# Redesigning a nanobody against head closure Hc1

The target was head closure Hc1, with this sequence: MAKYDYAGAEKRARKQIDRYGTKYEGVRPAYVYRDESGKEVKVPQGTVSAVGLPVDFGFAEYQNLGVSVGDVKFICYSDDVLKVGDRFTLLGKTFRIKDPRPVAPGGSTIVYRCHMTGV

The starting design was a 126-residue nanobody: EVQLVESGGGLVQAGDSLRLSCTASGRTLDGYRVAWFRQAPGKEREFVSVIVVPFDETDYADSVRGRFSISADSAKNTVYLQMNSLKPEDTAVYYCAVGPLATGRGYYSPEAYDHWGQGTQVTVSS

This is the structural model for those sequences.
Amino acid sequence: MAKYDYAGAEKRARKQIDRYGTKYEGVRPAYVYRDESGKEVKVPQGTVSAVGLPVDFGFAEYQNLGVSVGDVKFICYSDDVLKVGDRFTLLGKTFRIKDPRPVAPGGSTIVYRCHMTGV
Amino acid sequence: EVQLVESGGGLVQAGDSLRLSCTASGRTLDGYRVAWFRQAPGKEREFVSVIVVPFDETDYADSVRGRFSISADSAKNTVYLQMNSLKPEDTAVYYCAVGPLATGRGYYSPEAYDHWGQGTQVTVSS
């Protein structure tokens, strides 16, 4: 039996994000792929949402993540599974997820610390 | 109208400790980041430490890491800088500054901060 309270940790993290953040509606760009039979499958543009806020990167993150000037963290939670390429408007500017960086201590994502870069 | 008031500076001997305070009015610090910068005579203002108040995330300049500690008391709208093992090279005017959580410029740059205190003098004699 696990001793760590994952449901409680998720609730606390979401409450903290709710306090400082807001809901964002984002865009998942259209893409194509080939299925296991080699057929081209087109996936149309979709929507995603998240509740969160942008935050600057710290020094260690600059060193470890290849952060460019203008990049921000997006601290958020979502009922969607956030992916590379998902786009959100933050600080009046369009960003894309370069790396979603989920926090998943029990294997389930409770929050994300997305690396966002300008489109 | 945001105002920041630093206090706790003074004259001390090398090896002593001091605790600086930065109290804000006109804005709750909860929701922002707060940094300490310092400026010695004839030198550029340099980053000392930062706290990202909502998440209690801290960082320090290499020259003070292990000796200085930053903390926040949101109920008092105050950020503290505990300065231990002080050295003569720590002599400077210490400024607190507050800024938004995201600018895209990081937190080392003075330009990332929109409000500044008037400073408090710290003098460390040998």

Residues are numbered sequentially along each chain, not by an antibody scheme. The site on the target centred on a strand (L53 to V55) running into a loop (D56 to G58). Around it lay helical residues (including Q16, I17, Y20, F59, E61 and Y62), another loop and strand (V69 to I75), and L91 and R113. Every structure and outcome here was computed, and no binding was measured.

Each step altered the best design so far, called the reference, and was compared with it. Residues belong to the nanobody unless identified as the target's.

## Step 1: R33Y and F55K

R33 in CDR1 packed against target D56 and formed a salt bridge with it, while F55 in CDR2 rested on target L53. Together, R33Y and F55K were predicted to be very harmful, and the reference stayed. No reliable pose emerged. Losing the charge pair or putting a charge against a hydrophobic surface could each have been responsible.

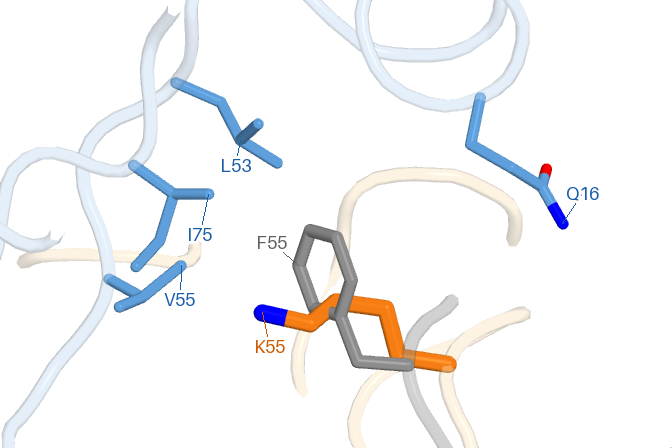
F55K beside target Q16, L53, V55 and I75, with the old side chain gray, the new one orange and target residues blue. Throughout, dashed lines are the polar contacts of just the one model drawn; the description keeps to bonds found in a majority of the models.

## Step 2: D59F and R105L

D59 in CDR2 only grazed target F59, and R105 in CDR3 only brushed target D56 and Y62. With D59F and R105L, the design was a better predicted binder and became the reference. F59 packed on target G58, L105 remained peripheral near target V69, and F55 gained contact with target Q16. Hydrophobic side chains may have suited these edges better than underused charges, though neither swap was tested alone.

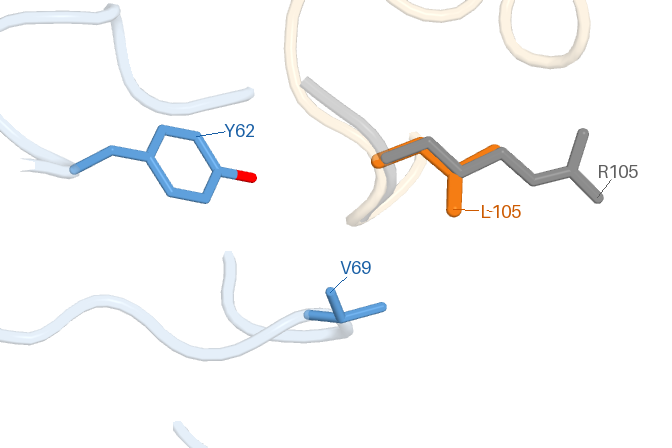
R105L beside target Y62 and V69.

## Step 3: P54V, L101P and A102L

P54 lay on target Y20 and hydrogen-bonded through its backbone to target Q16. In CDR3, L101 made a backbone-to-backbone hydrogen bond with target D56, and A102 nestled against target P54, V55 and L91. The three swaps were predicted to diminish binding sharply and were dropped. The complex could not be modelled with confidence. Proline lacks a backbone NH and leucine needs more room than alanine, so either might have disrupted the fit of CDR3.

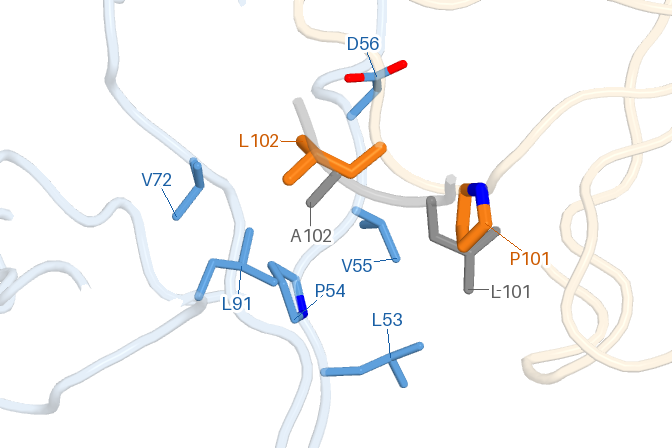
A102L and L101P among target L53, P54, V55, D56, V72 and L91.

## Step 4: G106N

The backbone of G106 hydrogen-bonded to target D56 and Y62. G106N was predicted to be harmful, so glycine stayed. Asparagine packed on target Y62 but made neither bond, and F59 lost its contact with target G58. Glycine probably allowed a loop shape that a residue with a side chain adopted less easily.

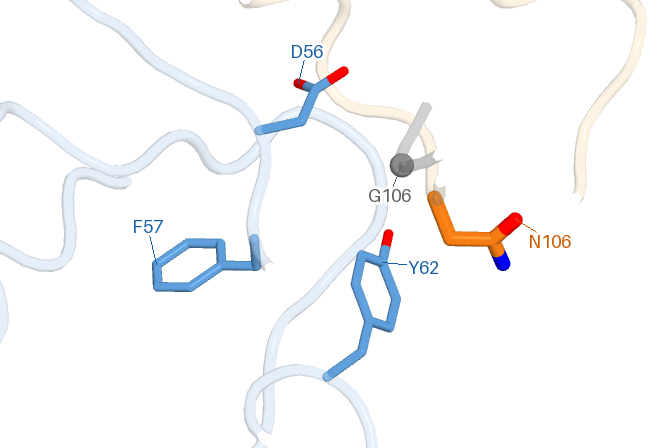
G106N beside target D56, F57 and Y62.

## Step 5: L105I, G106S and Y107R

L105 made only glancing contacts, and G106 supplied its backbone bonds. Y107 lay across target D56, F57 and G58, hydrogen-bonding to the backbone of the first. Changing all three gave a far poorer predicted binder, which was set aside. Its placement on the target was uncertain. Losing glycine again was a plausible cause, but the other swaps could have contributed.

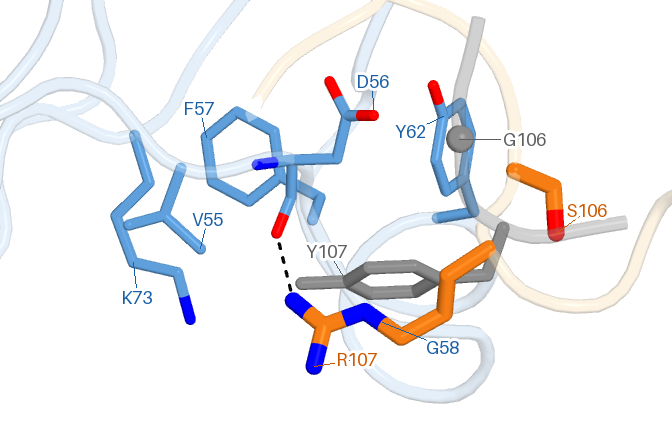
Y107R and G106S near target V55 to G58, Y62 and K73.

## Step 6: Y107S

Here the tyrosine covering target D56 to G58 was replaced on its own. Y107S was predicted to diminish binding, and the reference held. Serine formed hydrogen bonds with the backbone of target F57, but the ring's packing was gone, as was the bond from G106 to target Y62. F59 reached target E61, and E57 paired with target K73 while nearing the like charge of target E61. The gains apparently fell short of the losses.

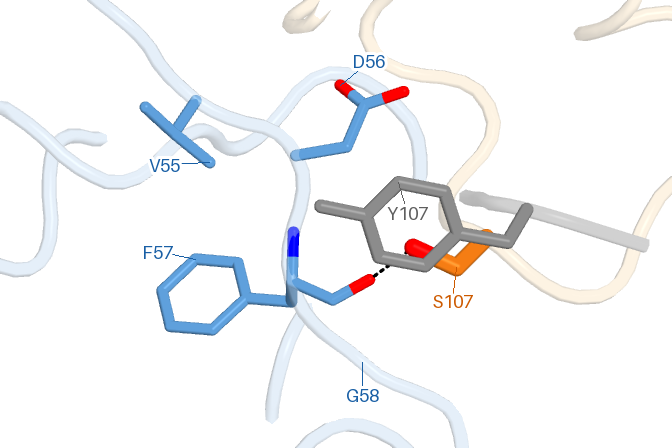
Y107S beside target V55, D56, F57 and G58.

## Step 7: A102P and Y107S

A102 sat against target P54, V55 and L91, and Y107 covered the adjoining target loop. The variant with A102P and Y107S was a much poorer predicted binder and was not kept. Unlike Y107S alone, it yielded no dependable pose. This pointed to the proline, which may have distorted CDR3 where it met the target strand.

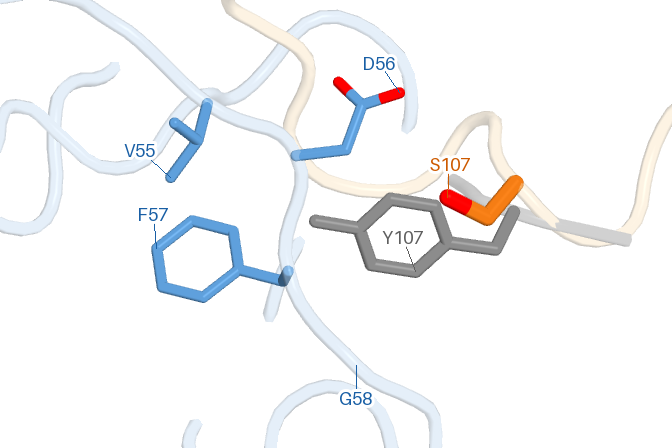
Y107S near target V55 to G58, with the variant laid onto the earlier design's pose.

## Step 8: F59D, T103G and Y107P

F59 packed on target G58, T103 bonded to target D56 through both backbone and side chain, and Y107 lay along the same loop. These swaps were predicted to be strongly harmful, leaving the reference unchanged. The restored D59 contacted target F59, but G103 kept only the backbone bond, P107 scarcely reached the loop, and G106 lost its bond to target Y62. The combined thinning of CDR3 contacts was the likely cause.

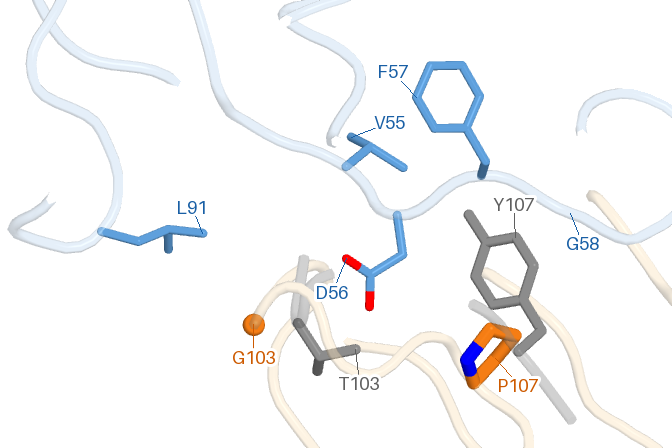
Y107P and T103G near target V55 to G58 and L91.

## Step 9: P54V, F55Y and L101N

P54 touched target Q16 and Y20, F55 packed on target Q16 and L53, and L101 bonded to the backbone of target D56. Predicted binding was greatly diminished by the three swaps, and none was retained. Yet V54 kept proline's contacts, Y55 packed on target L53 and I75, and N101 kept the backbone bond. R33 no longer packed on target D56, but the contacts did not explain so large a loss. Polar groups at 55 and 101 may have been costly to bury.

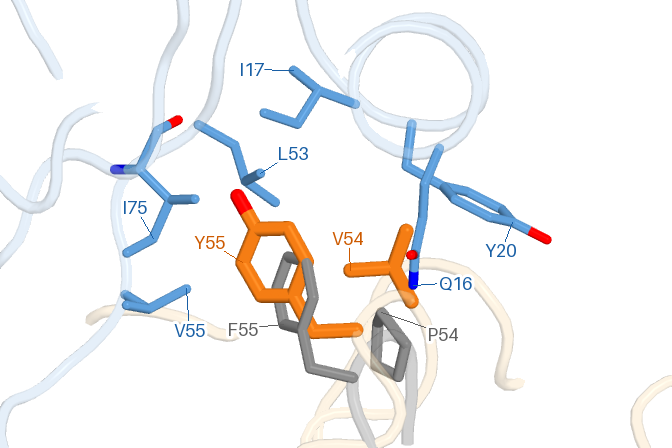
F55Y and P54V among target Q16, I17, Y20, L53, V55 and I75.

## Step 10: L101K

L101, bonded through its backbone to target D56, lay beside the hydrophobic target strand. L101K alone was predicted to be very harmful, and leucine stayed. No credible pose was found. Since lysine could in principle make the same backbone bond, the likely problem was its charge near target L53 and V55.

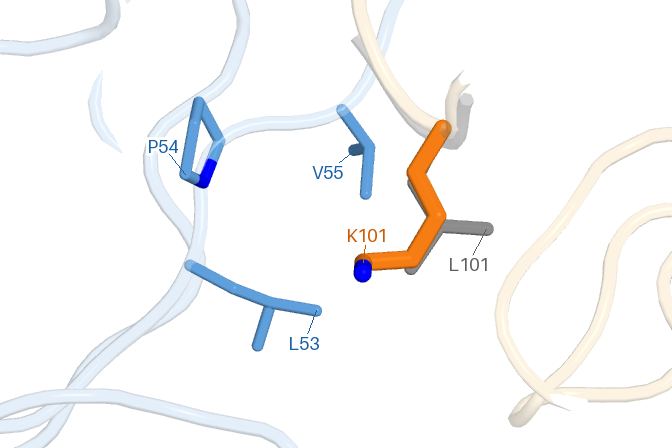
L101K beside target L53, P54 and V55.

## Step 11: G31I

G31 in CDR1 made only faint contact with target Y20. G31I was predicted to boost binding, and this design became the reference. Isoleucine packed on that ring, although D30 lost its hydrogen bond to it. F55 gained contacts with target I17 and V55, and L101 with target L53. Filling the space beside the tyrosine seemed to settle the neighbouring hydrophobic contacts too.

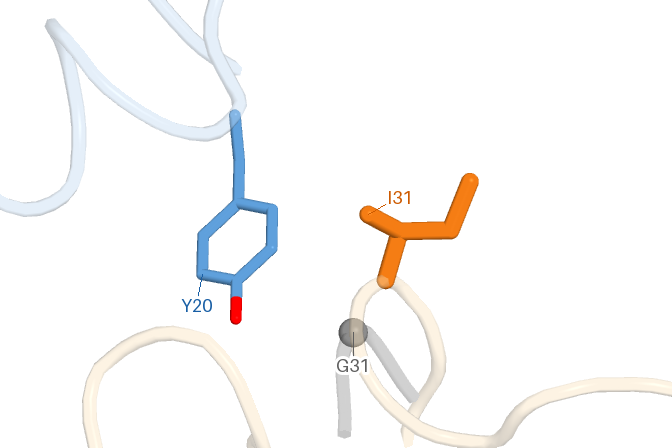
G31I beside target Y20.

## Step 12: F59L, L101R and G104F

F59 rested on target G58, L101 packed on target L53 and bonded to target D56, and the G104 backbone bonded to target D56 and G70. The triple variant was a far poorer predicted binder and was discarded. It had no trustworthy pose. Arginine repeated the charge tried in step 10, and phenylalanine may have crowded the close approach at 104, but their effects could not be separated.

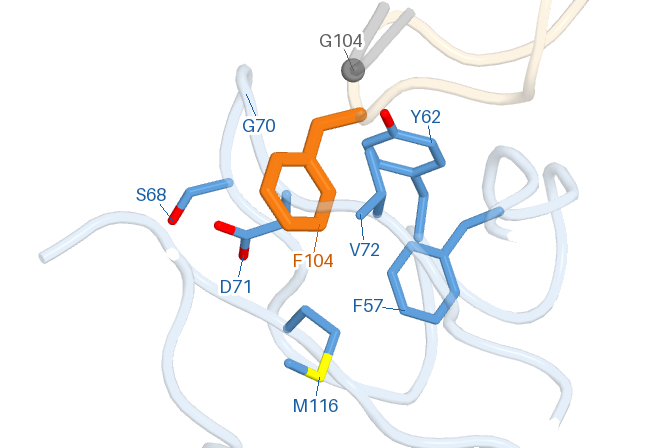
G104F near target F57, Y62 and G70 to V72, with the variant laid onto the earlier design's pose.

## Step 13: Y107S

Y107 still covered target D56 to G58, now in a reference carrying I31. This time Y107S was predicted to diminish binding severely, and it was not adopted. Serine again bonded to the backbone of target F57, V52 reached target V55, and E57 formed salt bridges with target K73 and R113. However, L101 lost contact with target L53, and A102 with target V72. Removing the ring may have shifted CDR3 at the expense of its hydrophobic packing.

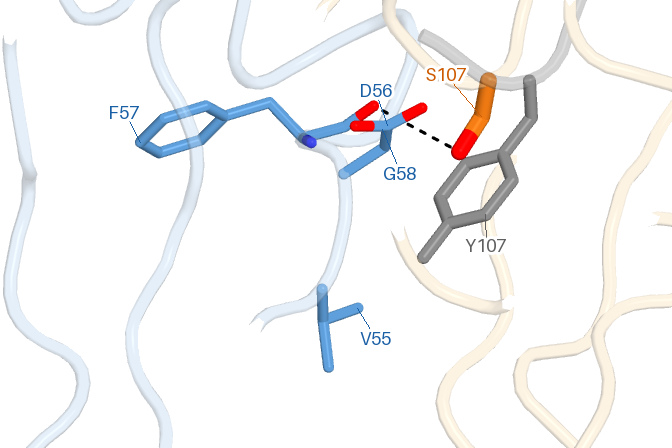
Y107S next to target V55, D56, F57 and G58.

## Step 14: Y107S and Y108F

Y107 lay on the target loop, and its neighbour Y108 packed on target F59. Swapping both was predicted to be harmful, though less so than Y107S alone, and the reference remained. S107 kept a backbone bond to target F57, while F108 spread across target G58, F59 and Y62. That broader contact probably offset part of the loss. L101 and A102 lost the same contacts as in step 13, and F55 slipped off target V55.

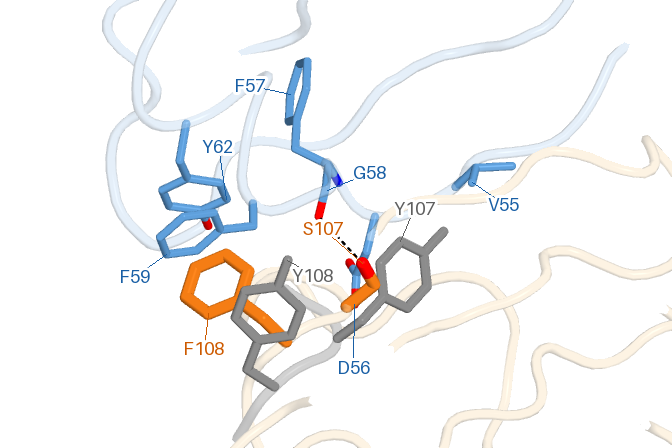
Y107S and Y108F along target V55 to F59 and Y62.

## Step 15: A102R

The methyl group of A102 was surrounded by target P54, V55, V72 and L91. A102R made a much poorer predicted binder, so alanine was kept. Arginine formed a salt bridge with target D56 and hydrogen bonds to the backbone of target G70 and D71. Meanwhile G104 lost its bond to target G70, R33 its packing on target D56, and F55 its contact with target Q16. The long side chain apparently won its polar contacts by displacing better-fitting ones.

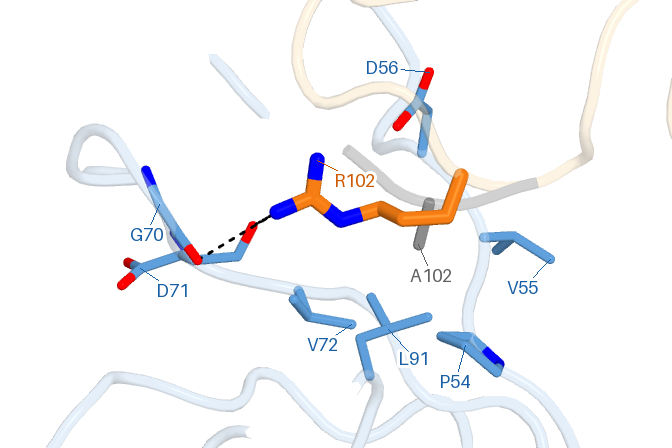
A102R among target P54 to D56, G70 to V72 and L91.

## Step 16: R33K, Y107S and Y108F

R33 packed and formed a salt bridge with target D56, Y107 covered target D56 to G58, and Y108 touched target F59. Together these swaps were predicted to be helpful, and the design became the reference. K33 kept the salt bridge, S107 bonded to the backbone of target F57, and F108 packed on target G58, F59 and Y62. D30 regained its bond to target Y20 and E57 paired with target K73, though A102 left target V72 and G106 lost its bond to target D56.

Only R33K distinguished this design from that of step 14, so lysine made the difference in this background. Its smaller charged group may have let the loops settle more closely, but the contacts did not establish why.

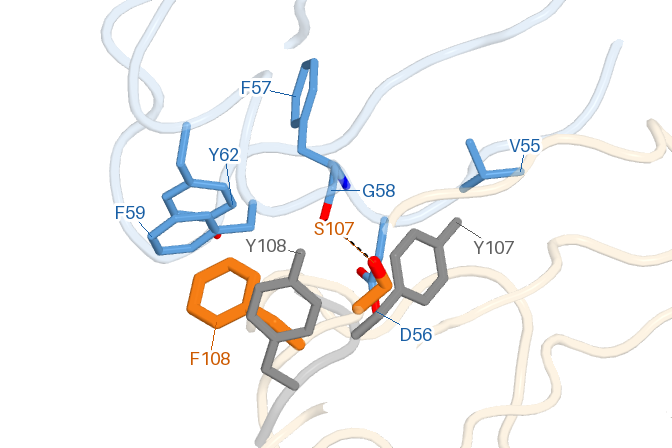
Y107S and Y108F beside target V55 to F59 and Y62.

## Step 17: F55R and E57L

F55 packed among target Q16, I17, L53, V55 and I75. E57 formed a salt bridge with target K73 while lying near target E61. The pair of swaps was predicted to diminish binding greatly and was rejected. R55 only skimmed target Q16 and I17, L57 found no stable partner, and D30 and P54 lost their hydrogen bonds to the target. Vacating the hydrophobic patch probably loosened this whole side, although the lost salt bridge may also have mattered.

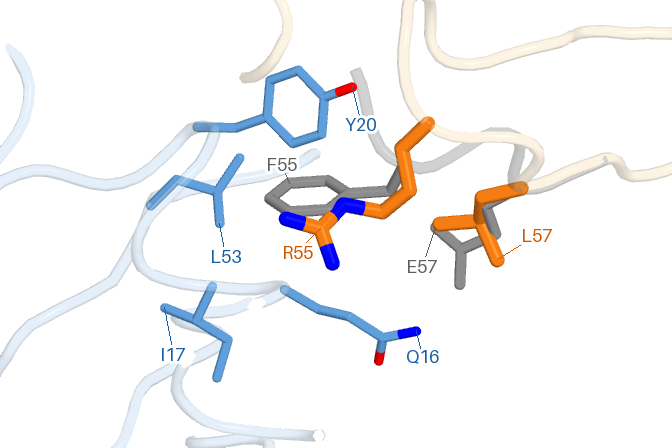
F55R and E57L near target Q16, I17, Y20 and L53, with the old binder laid onto the new pose.

## What this target wants from a binder

The best design came from step 16 and carried G31I, R33K, D59F, R105L, Y107S and Y108F. It was a far better predicted binder than the start, with a confidently modelled interface.

Its sequence was: EVQLVESGGGLVQAGDSLRLSCTASGRTLDIYKVAWFRQAPGKEREFVSVIVVPFDETFYADSVRGRFSISADSAKNTVYLQMNSLKPEDTAVYYCAVGPLATGLGSFSPEAYDHWGQGTQVTVSS

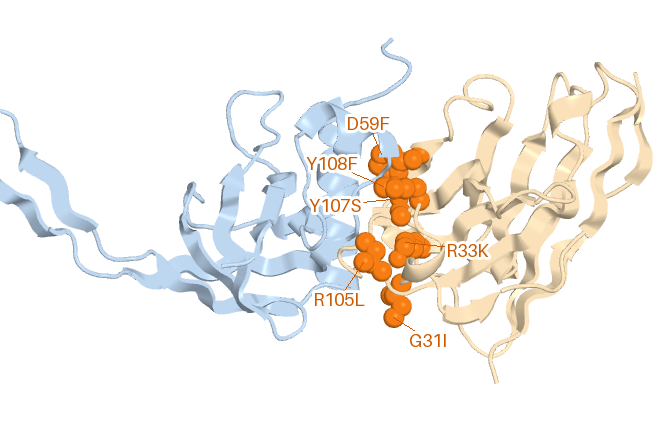
The final complex, with the target pale blue, the binder pale orange and side chains that differ from the start as orange spheres.

The predictions favored a polar grip on target D56, made by a positive residue at 33, the backbones of L101 and G104, and T103. Beside it they favored hydrophobic packing: F55 and L101 over target L53 and V55, a small alanine at 102, and I31 and P54 against target Y20. At the other edge, F59 and F108 covered target G58 and the following helix. Serine at 107 paid off only in company with K33 and F108.

The predictions argued against charge at 55 or 101, bulk at 102, proline in the contacting stretch of CDR3, and replacing the glycines at 104 and 106, though several of these lessons rested on combined swaps. New salt bridges generally failed to make up for disturbed packing and backbone bonds.